# A minibinder for a DUF4296 domain-containing protein

The target was a bacterial DUF4296 domain-containing protein.

Target sequence: MWQRSALIALCAVLLAACSGSDDRFVETYTDILVVRMSQRDSTDGNRQVQDVLAKHGYSEEAFRREFIERARDPERLRTLLDTARARALRHVELKAKLQQSNRQR

Starting binder sequence: FNPRWFKKALKKAFKKVGDDPEVIALVLAIVEYLKDEGVDPKEAERLRDRYVELAKEYRKASPEERKKIAKEQKKILKKLKKLLEKAL

Here is the predicted structure of the unmutated complex.
Amino acid sequence: MWQRSALIALCAVLLAACSGSDDRFVETYTDILVVRMSQRDSTDGNRQVQDVLAKHGYSEEAFRREFIERARDPERLRTLLDTARARALRHVELKAKLQQSNRQR
Amino acid sequence: FNPRWFKKALKKAFKKVGDDPEVIALVLAIVEYLKDEGVDPKEAERLRDRYVELAKEYRKASPEERKKIAKEQKKILKKLKKLLEKAL
């Protein structure tokens, strides 16, 4: 009985750690994409990306290293990237819709 | 991501096709860049998906199968390089 409880607890800890790490990566990449989509023709885009990385506790090297590490499970990484892009597109579309609404007034 | 850096990294990647996570990461990053720039994004995604599928097959392949898989992976890298040149 106690061995089953320890095994379940260990699995839950591992799953929680993986889930938390995925969320941080996805949120970070989402924010990067929003910057890229919003400031496509700005030289300040690189600085704003650095600010996003710092906000989430990443250096550029650490983010690159995590990207490479996640490529060991490339199907999962593809899913995370696609998730982040879908979120970024919704954010940018909502912002544009609000701006359009303000202009009509 | 810097398009010059991508071209430099691709030269090294041709030697390391297969299931190397650095090359897989490079492929995914190039596809993300092409999607950002709007350069043939459906083709870029198709090439990404095919490369990832081949990397999985490479892991369990015999030496002769790995040779065939690597040849096809190099074709994908060449196509991605051409798309990058369009974006530049």
């Amino acid at each position: 009985m106690w061995q089953r409880s320890a095994l379940i607890a260990l699995c839950a800890v591992l799953l929680a750690a993986c889930s938390g790490s995925d969320d941080r990566f996805v949120e970070t990449y989402t924010d990067i994409l929003v910057v890229r989509m919003s400031q496509r023709d700005s030289t300040d885009g690189n600085r704003q990306v650095q600010d996003v990385l710092a906000k989430h506790g990443y250096s550029e090297e650490a983010f690159r290293r995590e990207f490479i590490e996640r490529a060991r499970d490339p199907e999962r990484l593809r899913t995370l990237l696609d998730t982040a892009r879908a979120r970024a597109l919704r954010h940018v579309e909502l912002k544009a819709k609000l701006q359009q609404s303000n202009r009509q007034r | 991501f810097n398009p010059r850096w991508f071209k430099k990294a691709l030269k090294k990647a041709f030697k390391k096709v297969g299931d190397d996570p650095e090359v897989i990461a490079l492929v995914l990053a190039i596809v993300e860049y092409l999607k950002d720039e709007g350069v043939d994004p459906k083709e870029a995604e198709r090439l990404r998906d095919r490369y990832v599928e081949l990397a999985k097959e490479y892991r369990k392949a015999s030496p002769e199968e790995r040779k065939k898989i690597a040849k096809e992976q190099k074709k994908i890298l060449k196509k991605l390089k051409k798309l990058l040149e369009k974006a530049l």

All structures and binding outcomes here were predicted by computation rather than measured.

## Binder helix 2 and its surroundings

The first candidate carried E32L, in binder helix 2. The bottom line was much poorer predicted binding than the reference, meaning the best design so far, here the starting binder. E32 had hydrogen-bonded to target Y29, formed a salt bridge and backbone hydrogen bond with target R85, and packed against Y29 and L81. Leucine offered only packing, suggesting that the carboxylate mattered. Binder R48 also lost its salt bridge to target D82.

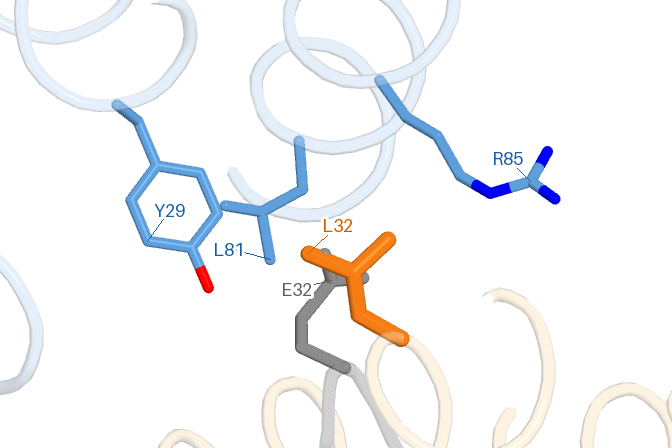
E32L beside target Y29, L81 and R85, with the old side chain gray, the new one orange and target residues blue. Throughout, dashed lines are the polar contacts of just the one model drawn; a bond that most other predictions lack is treated as absent in the text.

With F1W+E32R+K35T+K56L, binding would probably have been severely compromised. Binder R32 paired with target D82, but left Y29 and brought positive charge close to R85. Binder K35 and K56, the latter in helix 3, gave up salt bridges to target D82 and E75. The new N-terminal tryptophan rested against target R64, apparently too little to compensate.

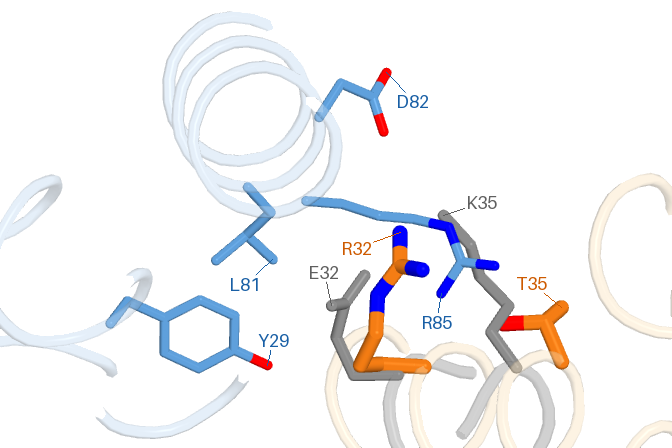
E32R and K35T with target Y29, L81, D82 and R85.

Next came I24K+L28Q+P41I+K42E, whose predicted binding was on par with the reference. In helix 2, I24 had lain against target A71 and P74, and L28 against F67, L77 and L81. The lysine found no steady partner and the glutamine met only P74, while binder positions 41 and 42 stayed out of contact. The binder shifted, and its F1 reached target Y29, R36 and F63, possibly offsetting the lost packing. The reference was kept.

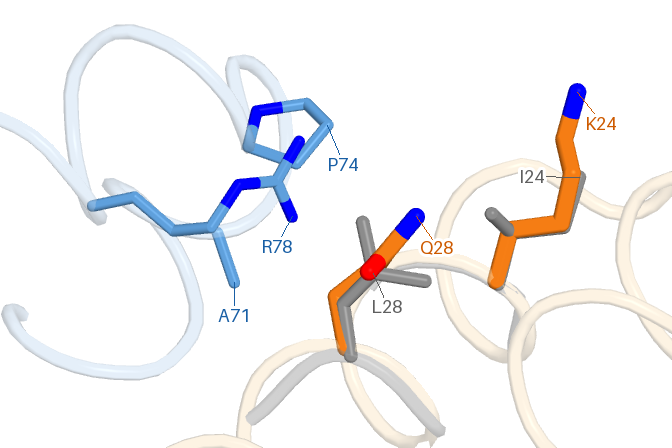
L28Q and I24K with target A71, P74 and R78, the old binder overlaid on the new pose.

Under E32R alone, interaction with the target was predicted to be strongly disfavored. No reliable binding arrangement emerged, so new contacts could not be read. Arginine reversed the charge that had paired with target R85, a plausible source of repulsion.

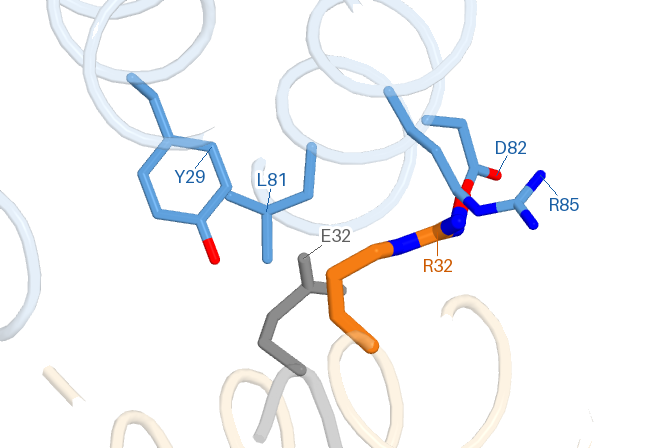
E32R with target Y29, L81, D82 and R85.

As far as predicted binding went, D36Q was detrimental. This helix 2 aspartate had formed a salt bridge with target R85 and a backbone hydrogen bond with target R40. Neutral glutamine merely leaned against target R36, suggesting that this arginine-rich region preferred an acid.

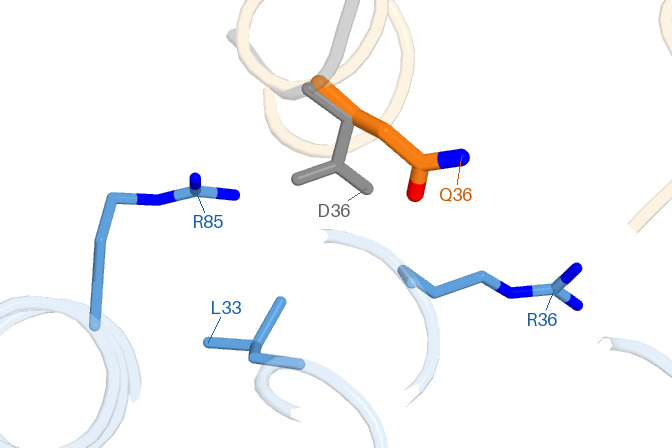
D36Q with target L33, R36 and R85.

## The patch around target P74

The computed outcome of A55V was a more stable complex, and this candidate became the reference. The alanine, in binder helix 3, had made no steady target contact, whereas valine just grazed target P74. A larger nonpolar group may have suited the proline ring, although so faint a contact explained the gain only in part.

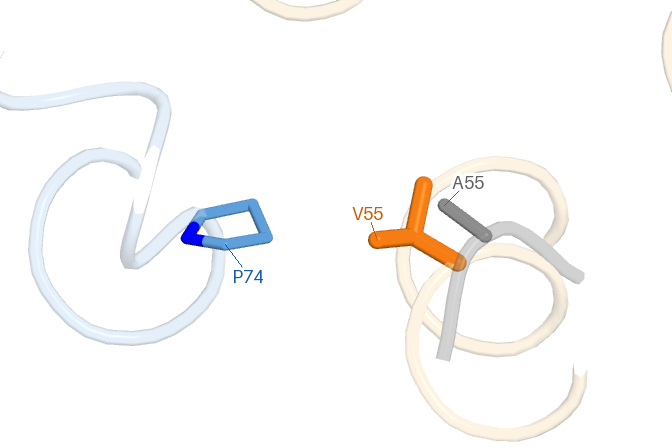
A55V beside target P74.

For I24V, the bottom line was essentially unchanged predicted binding, and the reference stayed. Valine covered target A71 and P74 as isoleucine had, so the extra carbon appeared dispensable.

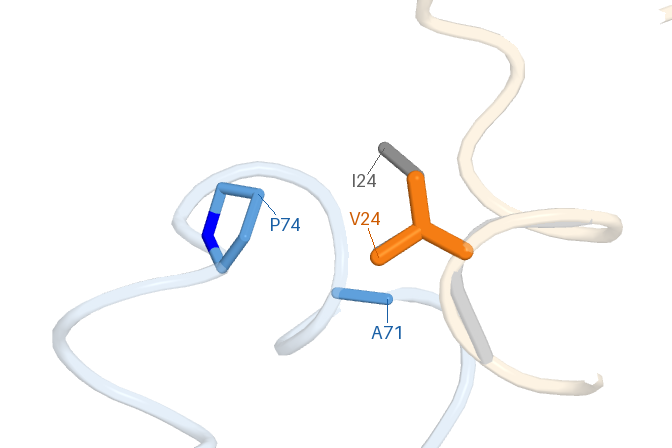
I24V with target A71 and P74.

## Across binder helices 2 and 3

Had A25F+E32L+D49H+R59Y been made, binding would probably have been badly compromised. The model could not place this binder with confidence. In the reference, A25 sat against target F67 and I68, D49 paired with target R78, and R59 hydrogen-bonded to the backbone of target R72. Phenylalanine may have crowded its site, but E32L had been costly even alone, so the other mutations could not be judged.

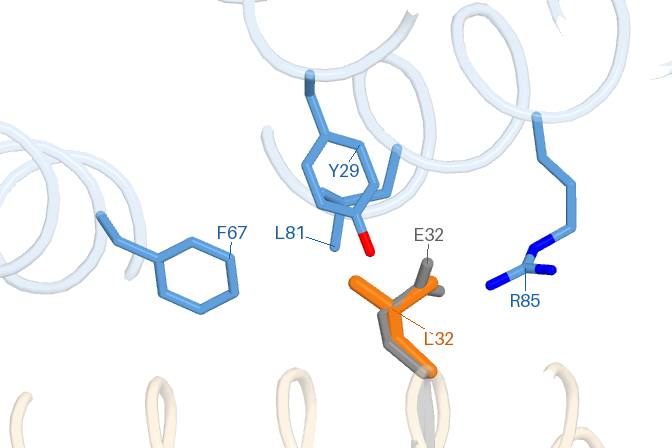
E32L with target Y29, F67, L81 and R85, the variant overlaid on the earlier design's pose.

Predicted binding of the W5Q+L28Q+D49E+V52R candidate was far weaker than that of the reference. The binder settled in a different orientation, with position 28 leaving target F67, L77 and L81 for I68. In helix 3, E49 did not retain the salt bridge to target R78, and R52 lost valine's packing against target P74 and E75. Q5, in helix 1, only brushed P74. Polar replacements at these packing positions may have unseated the binder.

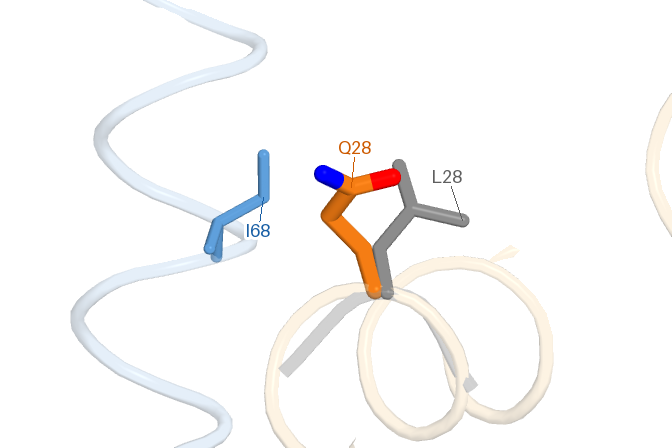
L28Q beside target I68, the old binder overlaid on the new pose.

Under L28Q+R48V+V52A+K56M, the modelled interaction was heavily disfavored. Binder Q28 kept target F67 and L77 and hydrogen-bonded to the backbone of P74, but lost L81. Binder A52 and M56 both lay against P74. However, removing the positive charges at 48 and 56 eliminated salt bridges to target D82 and E75, which likely contributed to the decline.

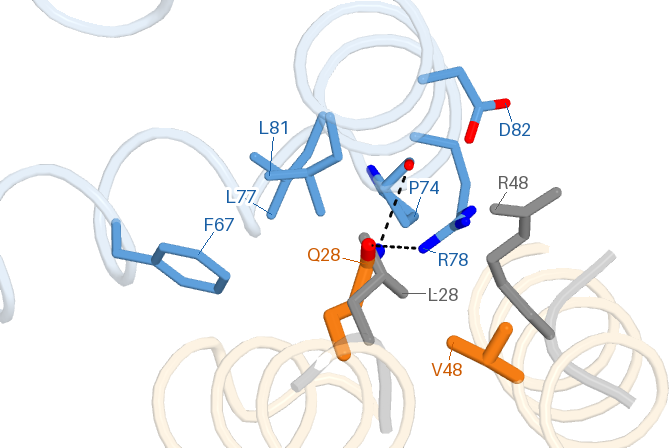
L28Q and R48V with target F67, P74, L77, R78, L81 and D82.

In terms of predicted binding, F1Q+I24V+I30T+K35L was beneficial, and it became the reference, with A55V retained. Binder K35 had paired with target D82 but sat near the like charge of R85. Leucine still lay against R85, without that repulsion. Binder V55 now packed properly against target P74, V24 kept its partners, and Q1 and T30 had no steady contact. Relief of repulsion was a plausible cause, but no single mutation could be credited.

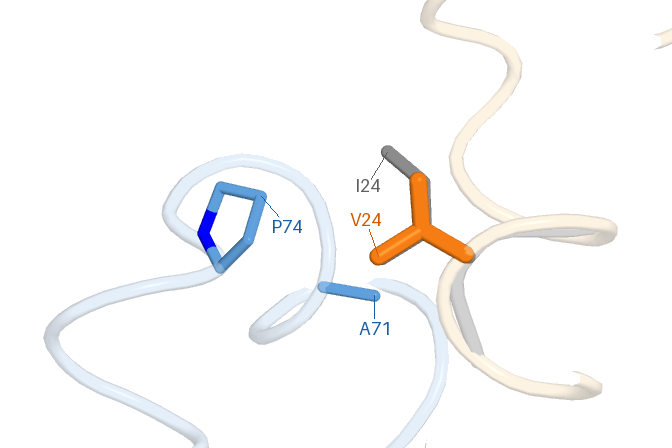
I24V with target A71 and P74.

The computed outcome of A25S was a complex of about the same stability, so it was not adopted. Serine sat against target F67 and I68 as alanine had. Its small size apparently let it fit, while its hydroxyl gained no hydrogen bond to the target.

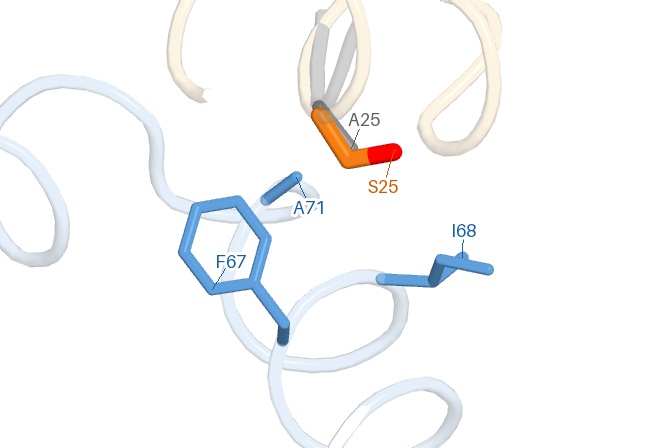
A25S with target F67, I68 and A71.

The bottom line on L35E+E37D+K56Y+R59W was much poorer predicted binding. Binder E35 gained a salt bridge to target R85, but binder D36 lost its own, and position 37 remained out of contact. In helix 3, the aromatic replacements gave up the salt bridge to target E75 and the hydrogen bond to the backbone of target R72. The binder shifted and its V55 left P74, suggesting that this end of the interface had loosened.

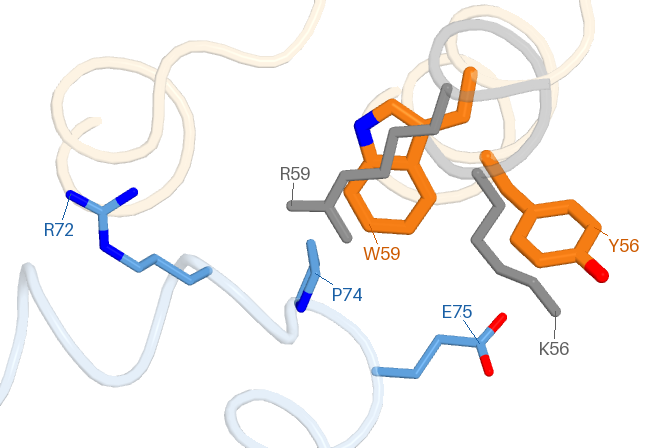
R59W and K56Y with target R72, P74 and E75.

## Binder helix 2 along target F67 to R72

With P21D+A29Y+E32Q+E37D, binding would probably have suffered greatly. Binder P21 had rested against target A71 and R72, whereas aspartate left A71 and formed a salt bridge with R72. The binder's new tyrosine met target Y29 and F67, but binder L28 lost F67 and L81, perhaps displaced by the ring. Binder Q32 kept its packing against target Y29 and L81 without glutamate's polar bonds, and D37 only skimmed target R40.

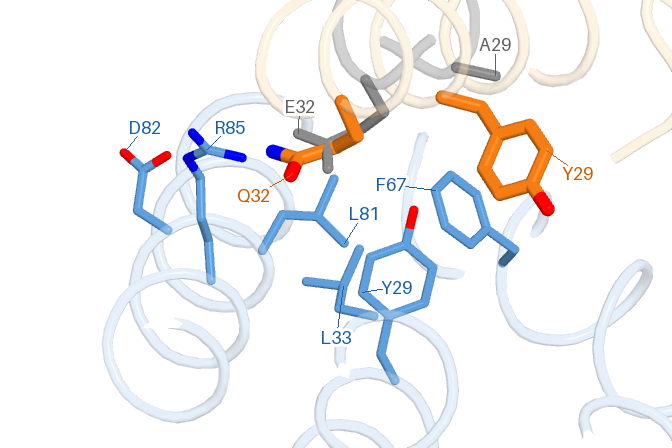
E32Q and A29Y with target Y29, L33, F67, L81, D82 and R85.

The P21R+E22Q+E32F+E37D candidate was expected to bind far more weakly than the reference. No dependable structure of the complex was obtained, leaving the fate of binder position 22's contact with target I68 unknown. Phenylalanine could not supply E32's polar bonds, and arginine at 21 may have repelled target R72, but the effects could not be separated.

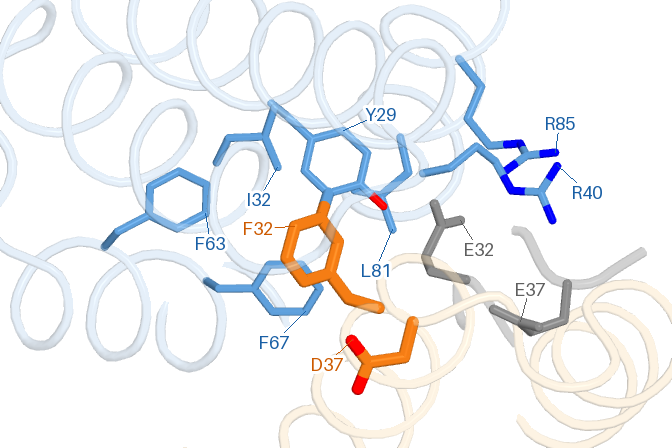
E32F and E37D with target Y29, I32, R40, F63, F67, L81 and R85.

Under P21V+A25M+A29W+V52L, the predicted interaction was sharply disfavored. Binder V21 kept proline's partners, M25 added target A71, W29 added R64, and L52 exchanged E75 for R78. Yet binder E32 lost its backbone hydrogen bond with target R85, and V55 lost P74. The larger side chains may have propped the surfaces apart despite reaching more residues.

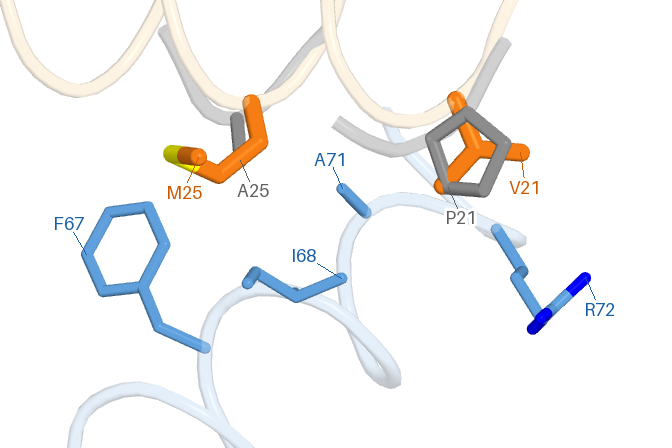
A25M and P21V with target F67, I68, A71 and R72.

As far as predicted binding went, P21N was neutral, and the reference was kept. Asparagine preserved the packing against target A71 and R72 and added a hydrogen bond to the backbone of target I68. That bond may only have repaid the cost of drawing an amide out of water.

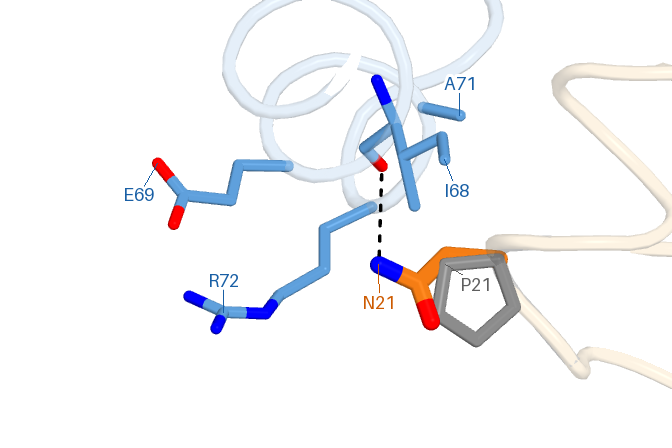
P21N with target I68, E69, A71 and R72.

## What the target wanted from a binder

The best design carried F1Q+I24V+I30T+K35L+A55V and was predicted to bind far better than the starting binder, with a confidently modelled interface.

Final binder sequence: QNPRWFKKALKKAFKKVGDDPEVVALVLATVEYLLDEGVDPKEAERLRDRYVELVKEYRKASPEERKKIAKEQKKILKKLKKLLEKAL

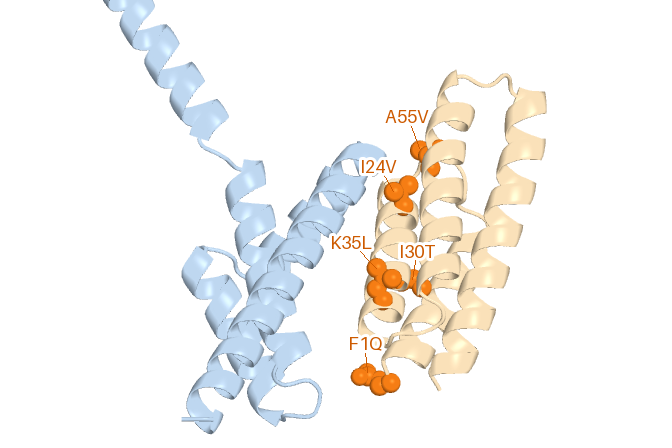
The final complex, with the target pale blue, the binder pale orange and side chains differing from the start as orange spheres.

The predictions favored acids at binder positions 32 and 36, facing target R85, with E32 also bonding to target Y29. Every candidate that replaced E32 fared much worse. Nonpolar packing came from binder L28 against target F67, L77 and L81, and from valines at 24, 52 and 55 around P74. Valine was preferred to alanine at 55, and isoleucine served equally at 24. Leucine at 35 belonged to a winning combination but was never tested alone.

Binder positions 25 and 29, against target F67, appeared to suit small side chains, while 21 accepted proline or asparagine. In helix 3, R48, D49 and K56 complemented target D82, R78 and E75, and R59 bonded to the backbone of R72, though these were changed only in combinations. The predictions argued against removing either acid near R85 and, less firmly, against bulky groups at 25 and 29 or trading helix 3's charged contacts for hydrophobic ones.